User: The target is D-alanyl-D-alanine dipeptidase from a Verrucomicrobiota bacterium.

Target sequence: MSRHLSLTIIFTAAMWTLETAQAANPQLVDIAMVDPTIVIDLRYATEHNVTGHALYPPGMRALVLPTVAQQLAGAQNYLKQFRYRLKIWDAYRPKEAQESLWKYASKDQYVANPEKGFGSMHSYGVSVDATLVDDWSQDASMPTKFDEFTPQAMLRYAGRDPLVKQHLTLLQVAMSRNNFYGLRVEWWHFTTADWKKYVPYWEDKQMSQTGESPSPKS

Starting minibinder: MTEEEIKEKILKENPDIKKVEVEIIEQPEADTVIITLDEDFKSSNGKPIVMLLFIDEDDSLTGHSMPVAGDDGIEATLEQDSDGNITITVT

Modelled complex:
């Protein structure tokens, strides 16, 4: 890149400052660039989600920490032996998108409040929502659809469908062997077991947020 | 229980099983137990039967398994009685 970027570019310094702040946080990588055989289908990049609206800007990539991308590639290599591949329904979720989701589901016990605690694990680049696809990129049968926040979405499947059992076993074996934690109430949600190594990186933002006054009495 | 304790119980209590691999993976709520059976258990494509279970604080094993090796119609179950004895059934 030329150090002689045109003076015209300098006139957009505010936009460059925002892009520079994102670039100064270069820890996220595109899953598809690490392993292009992983299928990307970001549900929040379209209207086909609980809010009815796209929460991501056009061209949003499935981003995670580099170690998470390597763990996904490991899980993908395991799954290919059985003629399955990962499909990624969500990955890094910007704070703005988390705020939009919270607005639509503020009373929903499954959606993290971005202003309290750690917020969503997705916003740290440590988590993905994933399912399986076959060789024709068709979704494997699973207990529920994405974002179905019901008892049927539990990681411990209580049903009797042998195909669903097989697909869950395969997904959970692949992810567990590659250093992912599952989430009890969402069969599709996985977080790197190393997530605490990255929490201090985000704690400065959380410390700034928690400096505000507590909520009023209820 | 340890991996070796689970392995020894399975081999003792299921004499048709000649070899088994047991892997315990730490999880936040209940550890994951991955059990891989000997190839002597038939799969139409030669893949081993892999079971995934959860181990609870009282050492009970819960879960279900199917062969991860495709659609050969094999079902595998694990049951644990009140004494902790493990029975694996492959059909």

Reply: All structures and outcomes here are computed, not measured, so real binding may differ.

User: What happens if the binder gets V50F and A69I?

Reply: This mutant ranks far lower. Val50, on the binder's third strand, only grazes the target's Thr169 and Val173, whereas phenylalanine reaches the target's Phe82. In a binder loop, position 69 trades Phe82 for the target's Gln166. The added bulk may fit poorly around Phe82, though either edit could be responsible.

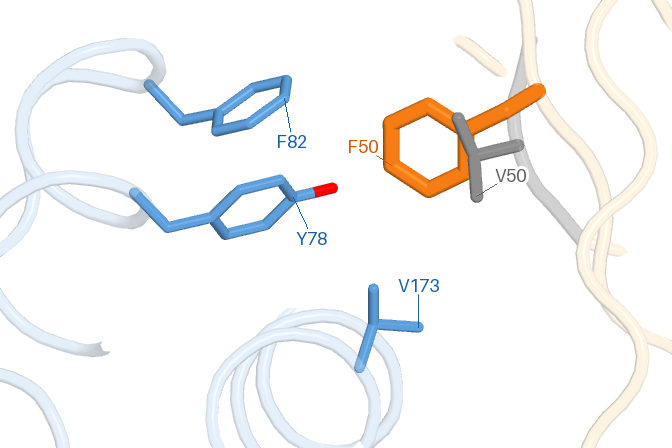
V50F is shown near Tyr78, Phe82 and Val173, with the old side chain gray, the new one orange and target residues blue. The close-ups each come from a single predicted structure, whose polar contacts are dashed; the discussion ignores those that don't recur across predictions.

User: How about E23I, E29I and A69Q?

Reply: Together they are predicted to be severely damaging, leaving no reliable placement for the binder. Its Glu23 and Glu29 ordinarily form salt bridges with the target's Arg177 and Arg184, and its Ala69 rests against the target's Phe82. Isoleucine cannot pair with a charge, so removing both acids is a plausible cause.

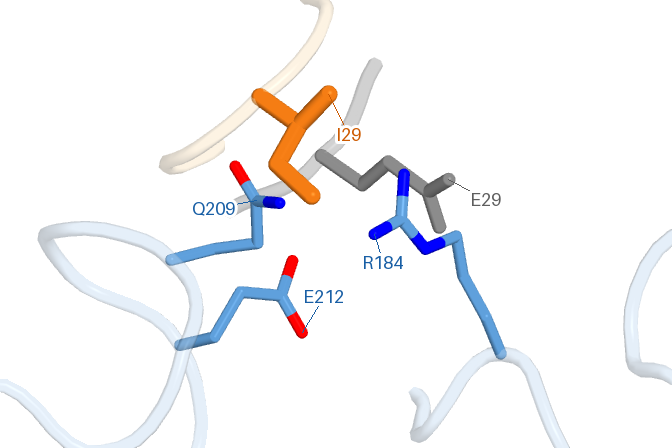
E29I is shown with the target's Arg184, Gln209 and Glu212.

User: And E29N with M66S?

Reply: Expect these loop edits to hurt badly. The binder's Asn29 stays against the target's Arg184 but loses the salt bridge. Met66 skims the target's Gln166 and Thr169, while serine meets its Lys165. The binder's Val50 and His64 gain contacts, evidently too little to offset what may be a loss of charge pairing or hydrophobic surface.

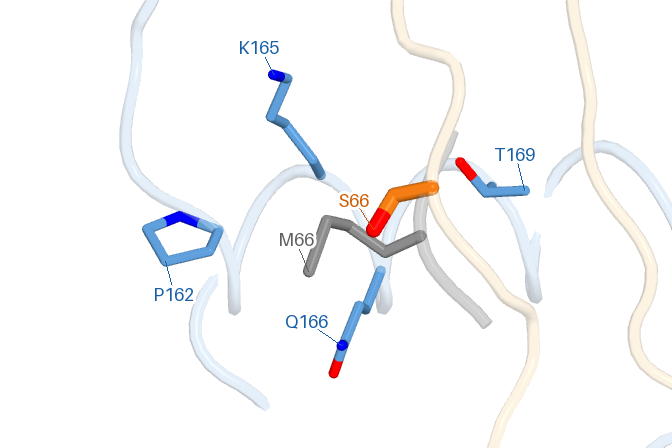
M66S appears beside the target's Pro162, Lys165, Gln166 and Thr169.

User: What do T32L and F54W do?

Reply: The mutant ranks higher and becomes the working design. Position 32, on the binder's second strand, just brushes the target's Ser176 before and after. On the third strand, Trp54 lies against the target's Arg156 as phenylalanine did. Its broader ring may suit arginine's flat, charged group better, but the contacts are unchanged and neither edit is tested alone.

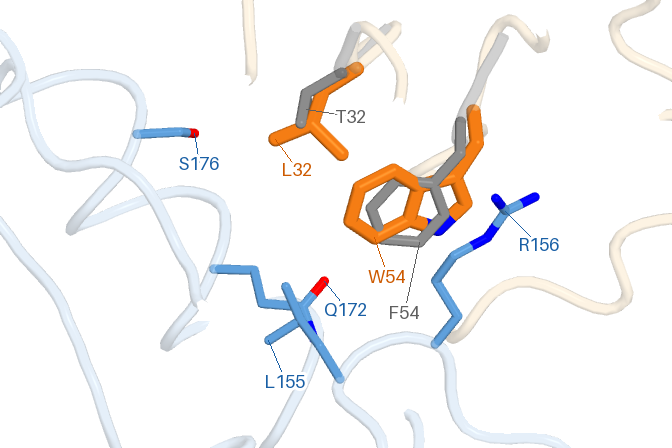
F54W and T32L are drawn with the target's Leu155, Arg156, Gln172 and Ser176.

User: From there, what about A30Q and I34Q?

Reply: They are predicted to do heavy damage. In a binder loop, Gln30 turns a faint contact with the target's Arg156 into a hydrogen bond. On the second strand, Ile34 sits against the target's Val173 and Arg177, while glutamine hydrogen-bonds to its Tyr78 and Arg177. The binder shifts, and its Glu29 loses the salt bridge and its Leu52 the contact with the target's Gln172. New hydrogen bonds seem a poor exchange for that hydrophobic fit.

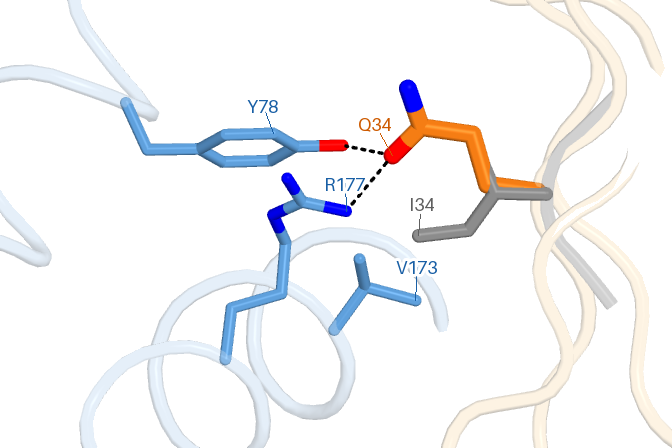
I34Q is shown near the target's Tyr78, Val173 and Arg177, with the old binder superposed on the new pose.

User: Suppose the edits are Q27N, E29D and L32S.

Reply: That mutant falls far below the working design. The binder's Gln27, in a loop, hydrogen-bonds to the target backbone at Phe180 and Gly182. Asparagine, probably too short, keeps only the contact with the target's Tyr181. Asp29 swaps the Arg184 salt bridge for a hydrogen bond to that residue's backbone, and Ser32 drifts off the target. The binder's Thr36 gains a hydrogen bond to the target's Arg177, but its Ile25 loses touch with that arginine.

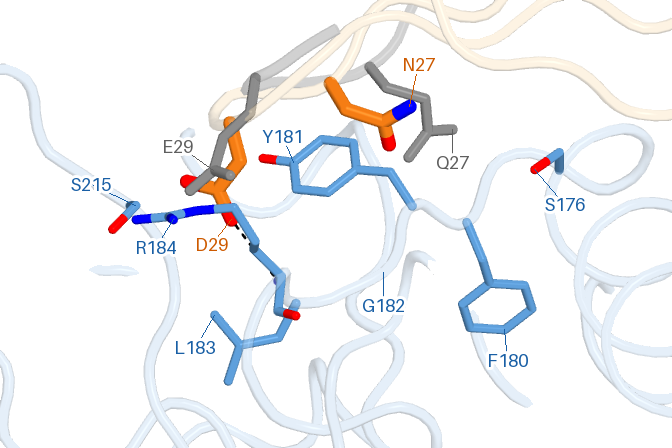
Q27N and E29D are shown along the target's Phe180, Tyr181, Gly182 and Arg184.

User: How do I25V and V68L fare?

Reply: They rank lower. Ile25, on the binder's first strand, covers the target's Ser176 and Arg177, while valine reaches only Ser176. Loop residue 68 goes from grazing the target's Gln166 to touching its Phe82, Thr169 and Leu170, and the binder's His64 gains a hydrogen bond to Thr169. The lost reach at 25 may outweigh these gains, or leucine may crowd its site.

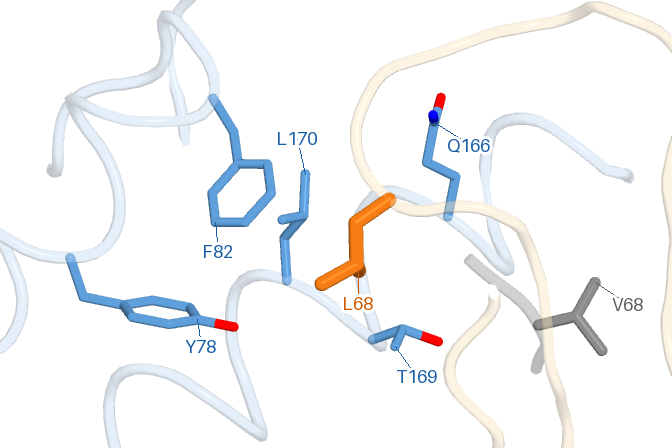
V68L appears with the target's Phe82, Gln166, Thr169 and Leu170, the old binder overlaid on the new pose.

User: What about K47A and M66F?

Reply: This pair is predicted to be advantageous and joins the working design. Loop residue 47 gives up a hydrogen bond to the backbone of the target's Phe82 but still touches that residue. Met66 hardly meets the target's Lys165, whereas Phe66 settles on its Thr169. The binder's Pro48 and Glu23 also come to rest against the target's Gln81 and Arg177, respectively. The ring may seat better, or removing a positive charge near the target's Arg83 may help.

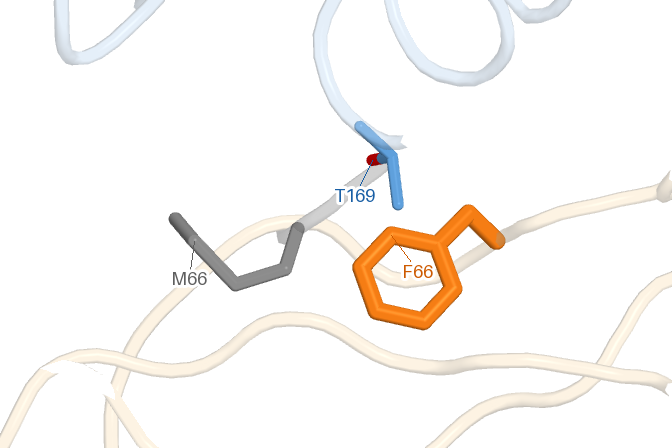
M66F is shown at the target's Thr169, with the old binder overlaid on the new pose.

User: And E29D with H64N?

Reply: These are predicted to be tolerated, with no real change in rank, and the working design stays as it is. The binder's Asp29 touches the target's Arg184 without a salt bridge, and Glu23 loses its close fit against Arg177. In another binder loop, His64 leans on the target's Tyr157, which asparagine only skims. Neither the bridge at 29 nor the ring at 64 appears essential.

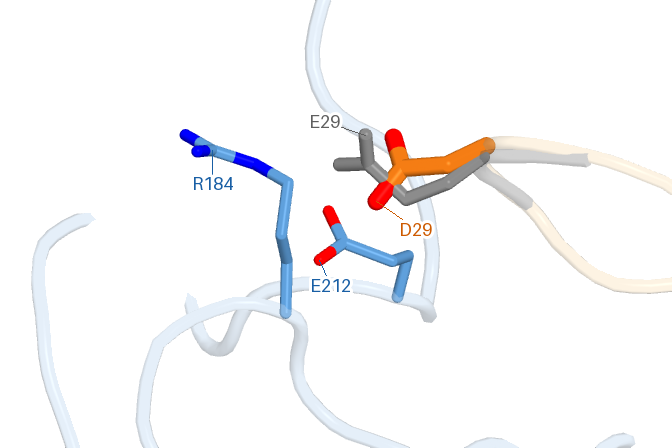
E29D is drawn with the target's Arg184 and Glu212.

User: What would A47R and V68I do?

Reply: They are expected to hurt. The binder's Ala47 rests on the target's Phe82, whereas arginine brings a positive charge close to the target's Arg83, and the Pro48 contact with Gln81 disappears. The binder's Ile68 meets Phe82 and Leu170 in place of valine's backbone hydrogen bond with the target's Gln166. Repulsion is a likely contributor, though the edit at 68 may share the blame.

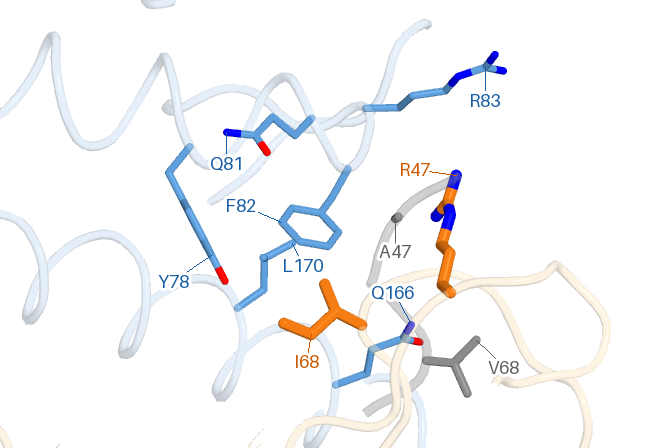
V68I and A47R are shown among the target's Gln81, Phe82, Arg83, Gln166 and Leu170.

User: How about I25K and Q27M?

Reply: The mutant ranks lower. The binder's Lys25 keeps isoleucine's contacts with the target's Ser176 and Arg177, but puts a positive charge beside that arginine. Met27 still lies against the target's Tyr181, yet lacks the amide that bonds to the backbone of Phe180 and Gly182. Either change could explain the drop.

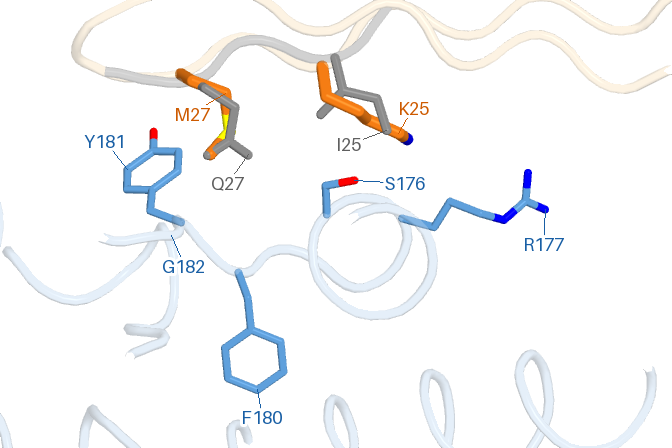
Q27M and I25K appear with the target's Ser176, Arg177, Phe180, Tyr181 and Gly182.

User: What happens with V50F, F66M and E75R?

Reply: The predicted damage is large. The binder's residue 50 moves from the target's Val173 to its Phe82, and Met66 makes only glancing contacts where phenylalanine sat on the target's Thr169. On the binder's fifth strand, Arg75 reaches the target's Pro162, while glutamate had no lasting partner. Pro48 again loses the target's Gln81. Both mutants containing V50F fall steeply, suggesting limited room there.

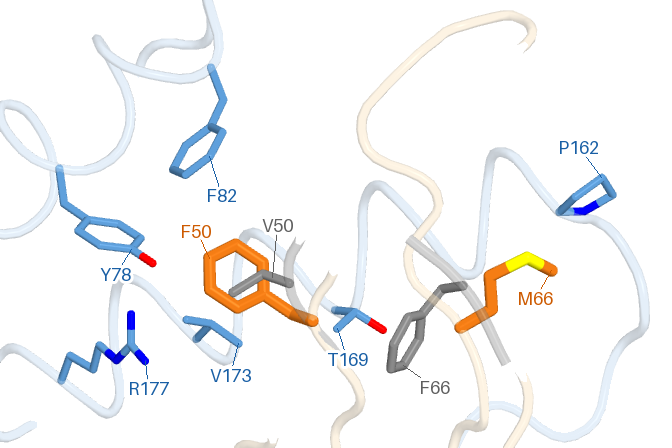
V50F and F66M are drawn with the target's Tyr78, Phe82, Thr169 and Val173.

User: And A30E with I34Y?

Reply: This ranks far lower, and how the binder sits becomes uncertain. Glutamate at 30 could in principle pair with the target's Arg156, which alanine just brushes. Tyrosine, however, may be too large for Ile34's place against the target's Val173 and Arg177. Without a dependable structure, that remains a guess.

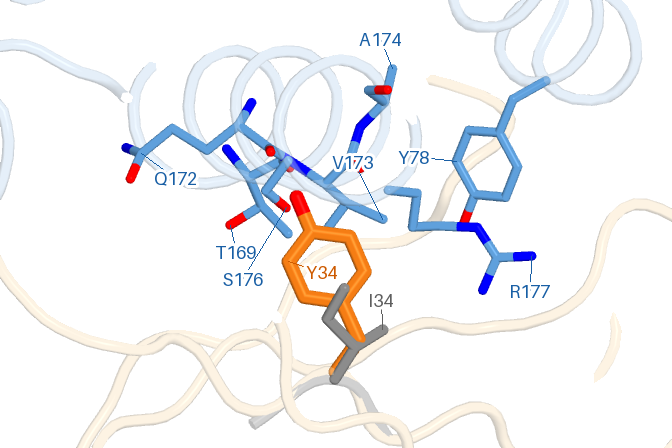
I34Y is shown near the target's Tyr78, Val173 and Arg177, with the mutant placed in the earlier design's pose.

User: What do V33L, H64N and P67T do?

Reply: They are expected to help, and all are carried into the working design. Position 33, on the binder's second strand, has no persistent target contact before or after. Asn64 lets go of the target's Tyr157, and loop residue Thr67 touches the target's Thr169 as proline did. These contacts don't explain the gain. H64N appeared earlier in a neutral mutant, so the other edits may matter more, perhaps through the binder's own structure.

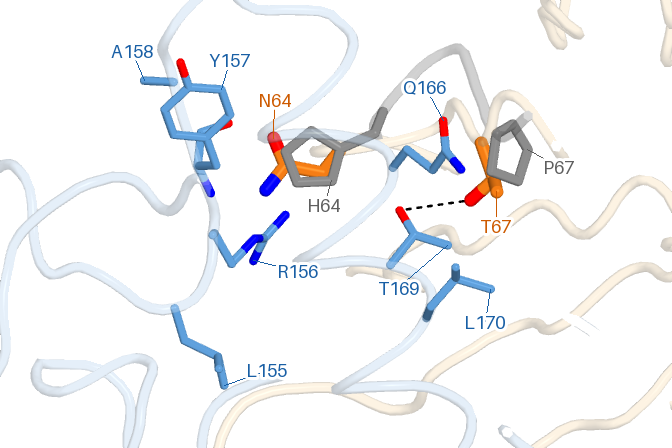
P67T and H64N are shown with the target's Arg156, Tyr157, Gln166 and Thr169.

User: How about Q27D and A47S?

Reply: A lower rank follows. The binder's Asp27 loses the hydrogen bonds to the target's Phe180 and Gly182 and scarcely reaches Tyr181. Ser47 keeps alanine's contact with the target's Phe82, while the binder's Trp54 loses one with the target's Leu155. Position 27 is the likelier cause, since every replacement tried there forfeits those bonds.

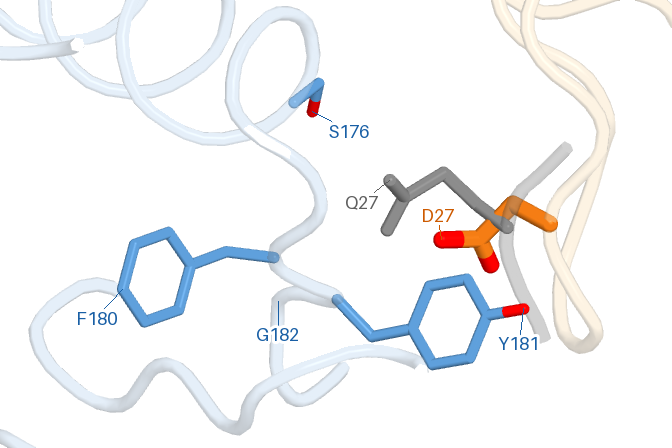
Q27D is drawn beside the target's Ser176, Phe180, Tyr181 and Gly182.

User: And I34G with T62I?

Reply: These are predicted to be highly damaging, with no trustworthy arrangement of the complex. Glycine removes the binder side chain that meets the target's Val173 and Arg177, and may weaken its strand. On the binder's fourth strand, isoleucine lacks the hydroxyl that Thr62 can use to bond with the target's Arg156. Either loss could unseat the binder.

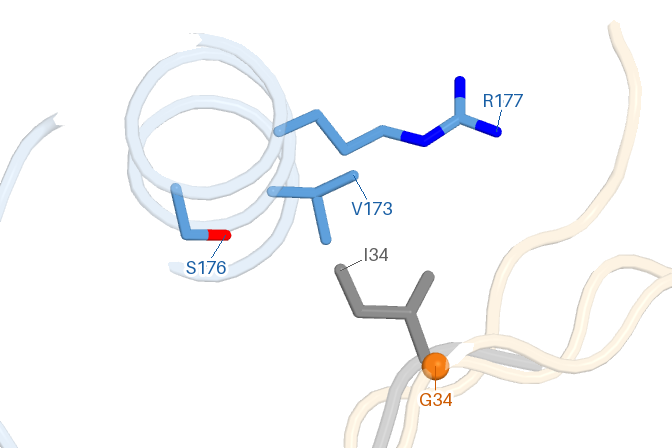
I34G is shown by the target's Val173, Ser176 and Arg177, with the mutant placed in the earlier design's pose.

User: Which design comes out best overall?

Reply: The working design, carrying T32L, V33L, K47A, F54W, H64N, M66F and P67T. It ranks far above the start, with a confidently predicted interface.

Final sequence: MTEEEIKEKILKENPDIKKVEVEIIEQPEADLLIITLDEDFKSSNGAPIVMLLWIDEDDSLTGNSFTVAGDDGIEATLEQDSDGNITITVT

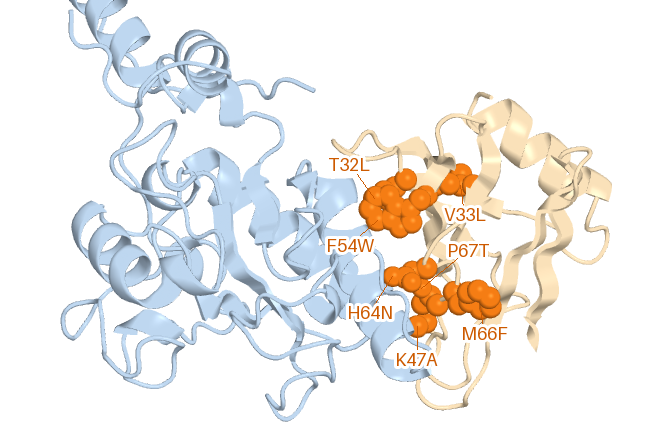
The final complex is shown with the target pale blue, the binder pale orange and side chains that differ from the start as orange spheres.

User: So what does this target want from a binder?

Reply: The predictions favor medium-sized hydrophobic side chains at binder positions 25, 34, 50 and 52, covering the target helix that carries Thr169, Val173 and Arg177. They also favor Gln27, whose amide reaches the target backbone at Phe180 and Gly182.

The target's arginines suit acidic, polar or aromatic partners: Glu23 for Arg177, and Trp54, Asp56 and Thr62 for Arg156. Glu29 lies against the target's Arg184, though its salt bridge is absent from the final model. The binder's small Ala47 and Pro48 fit by the target's Phe82, and its Thr67 by Thr169. Phe66 arrives with an improvement but has no clear final contact.

The predictions argue against replacing Gln27 or Ile34, enlarging Val50 to phenylalanine, and placing positive charges at 25 or 47, near target arginines. Since every mutant combines edits, these preferences are inferred, and those seen repeatedly deserve the most weight.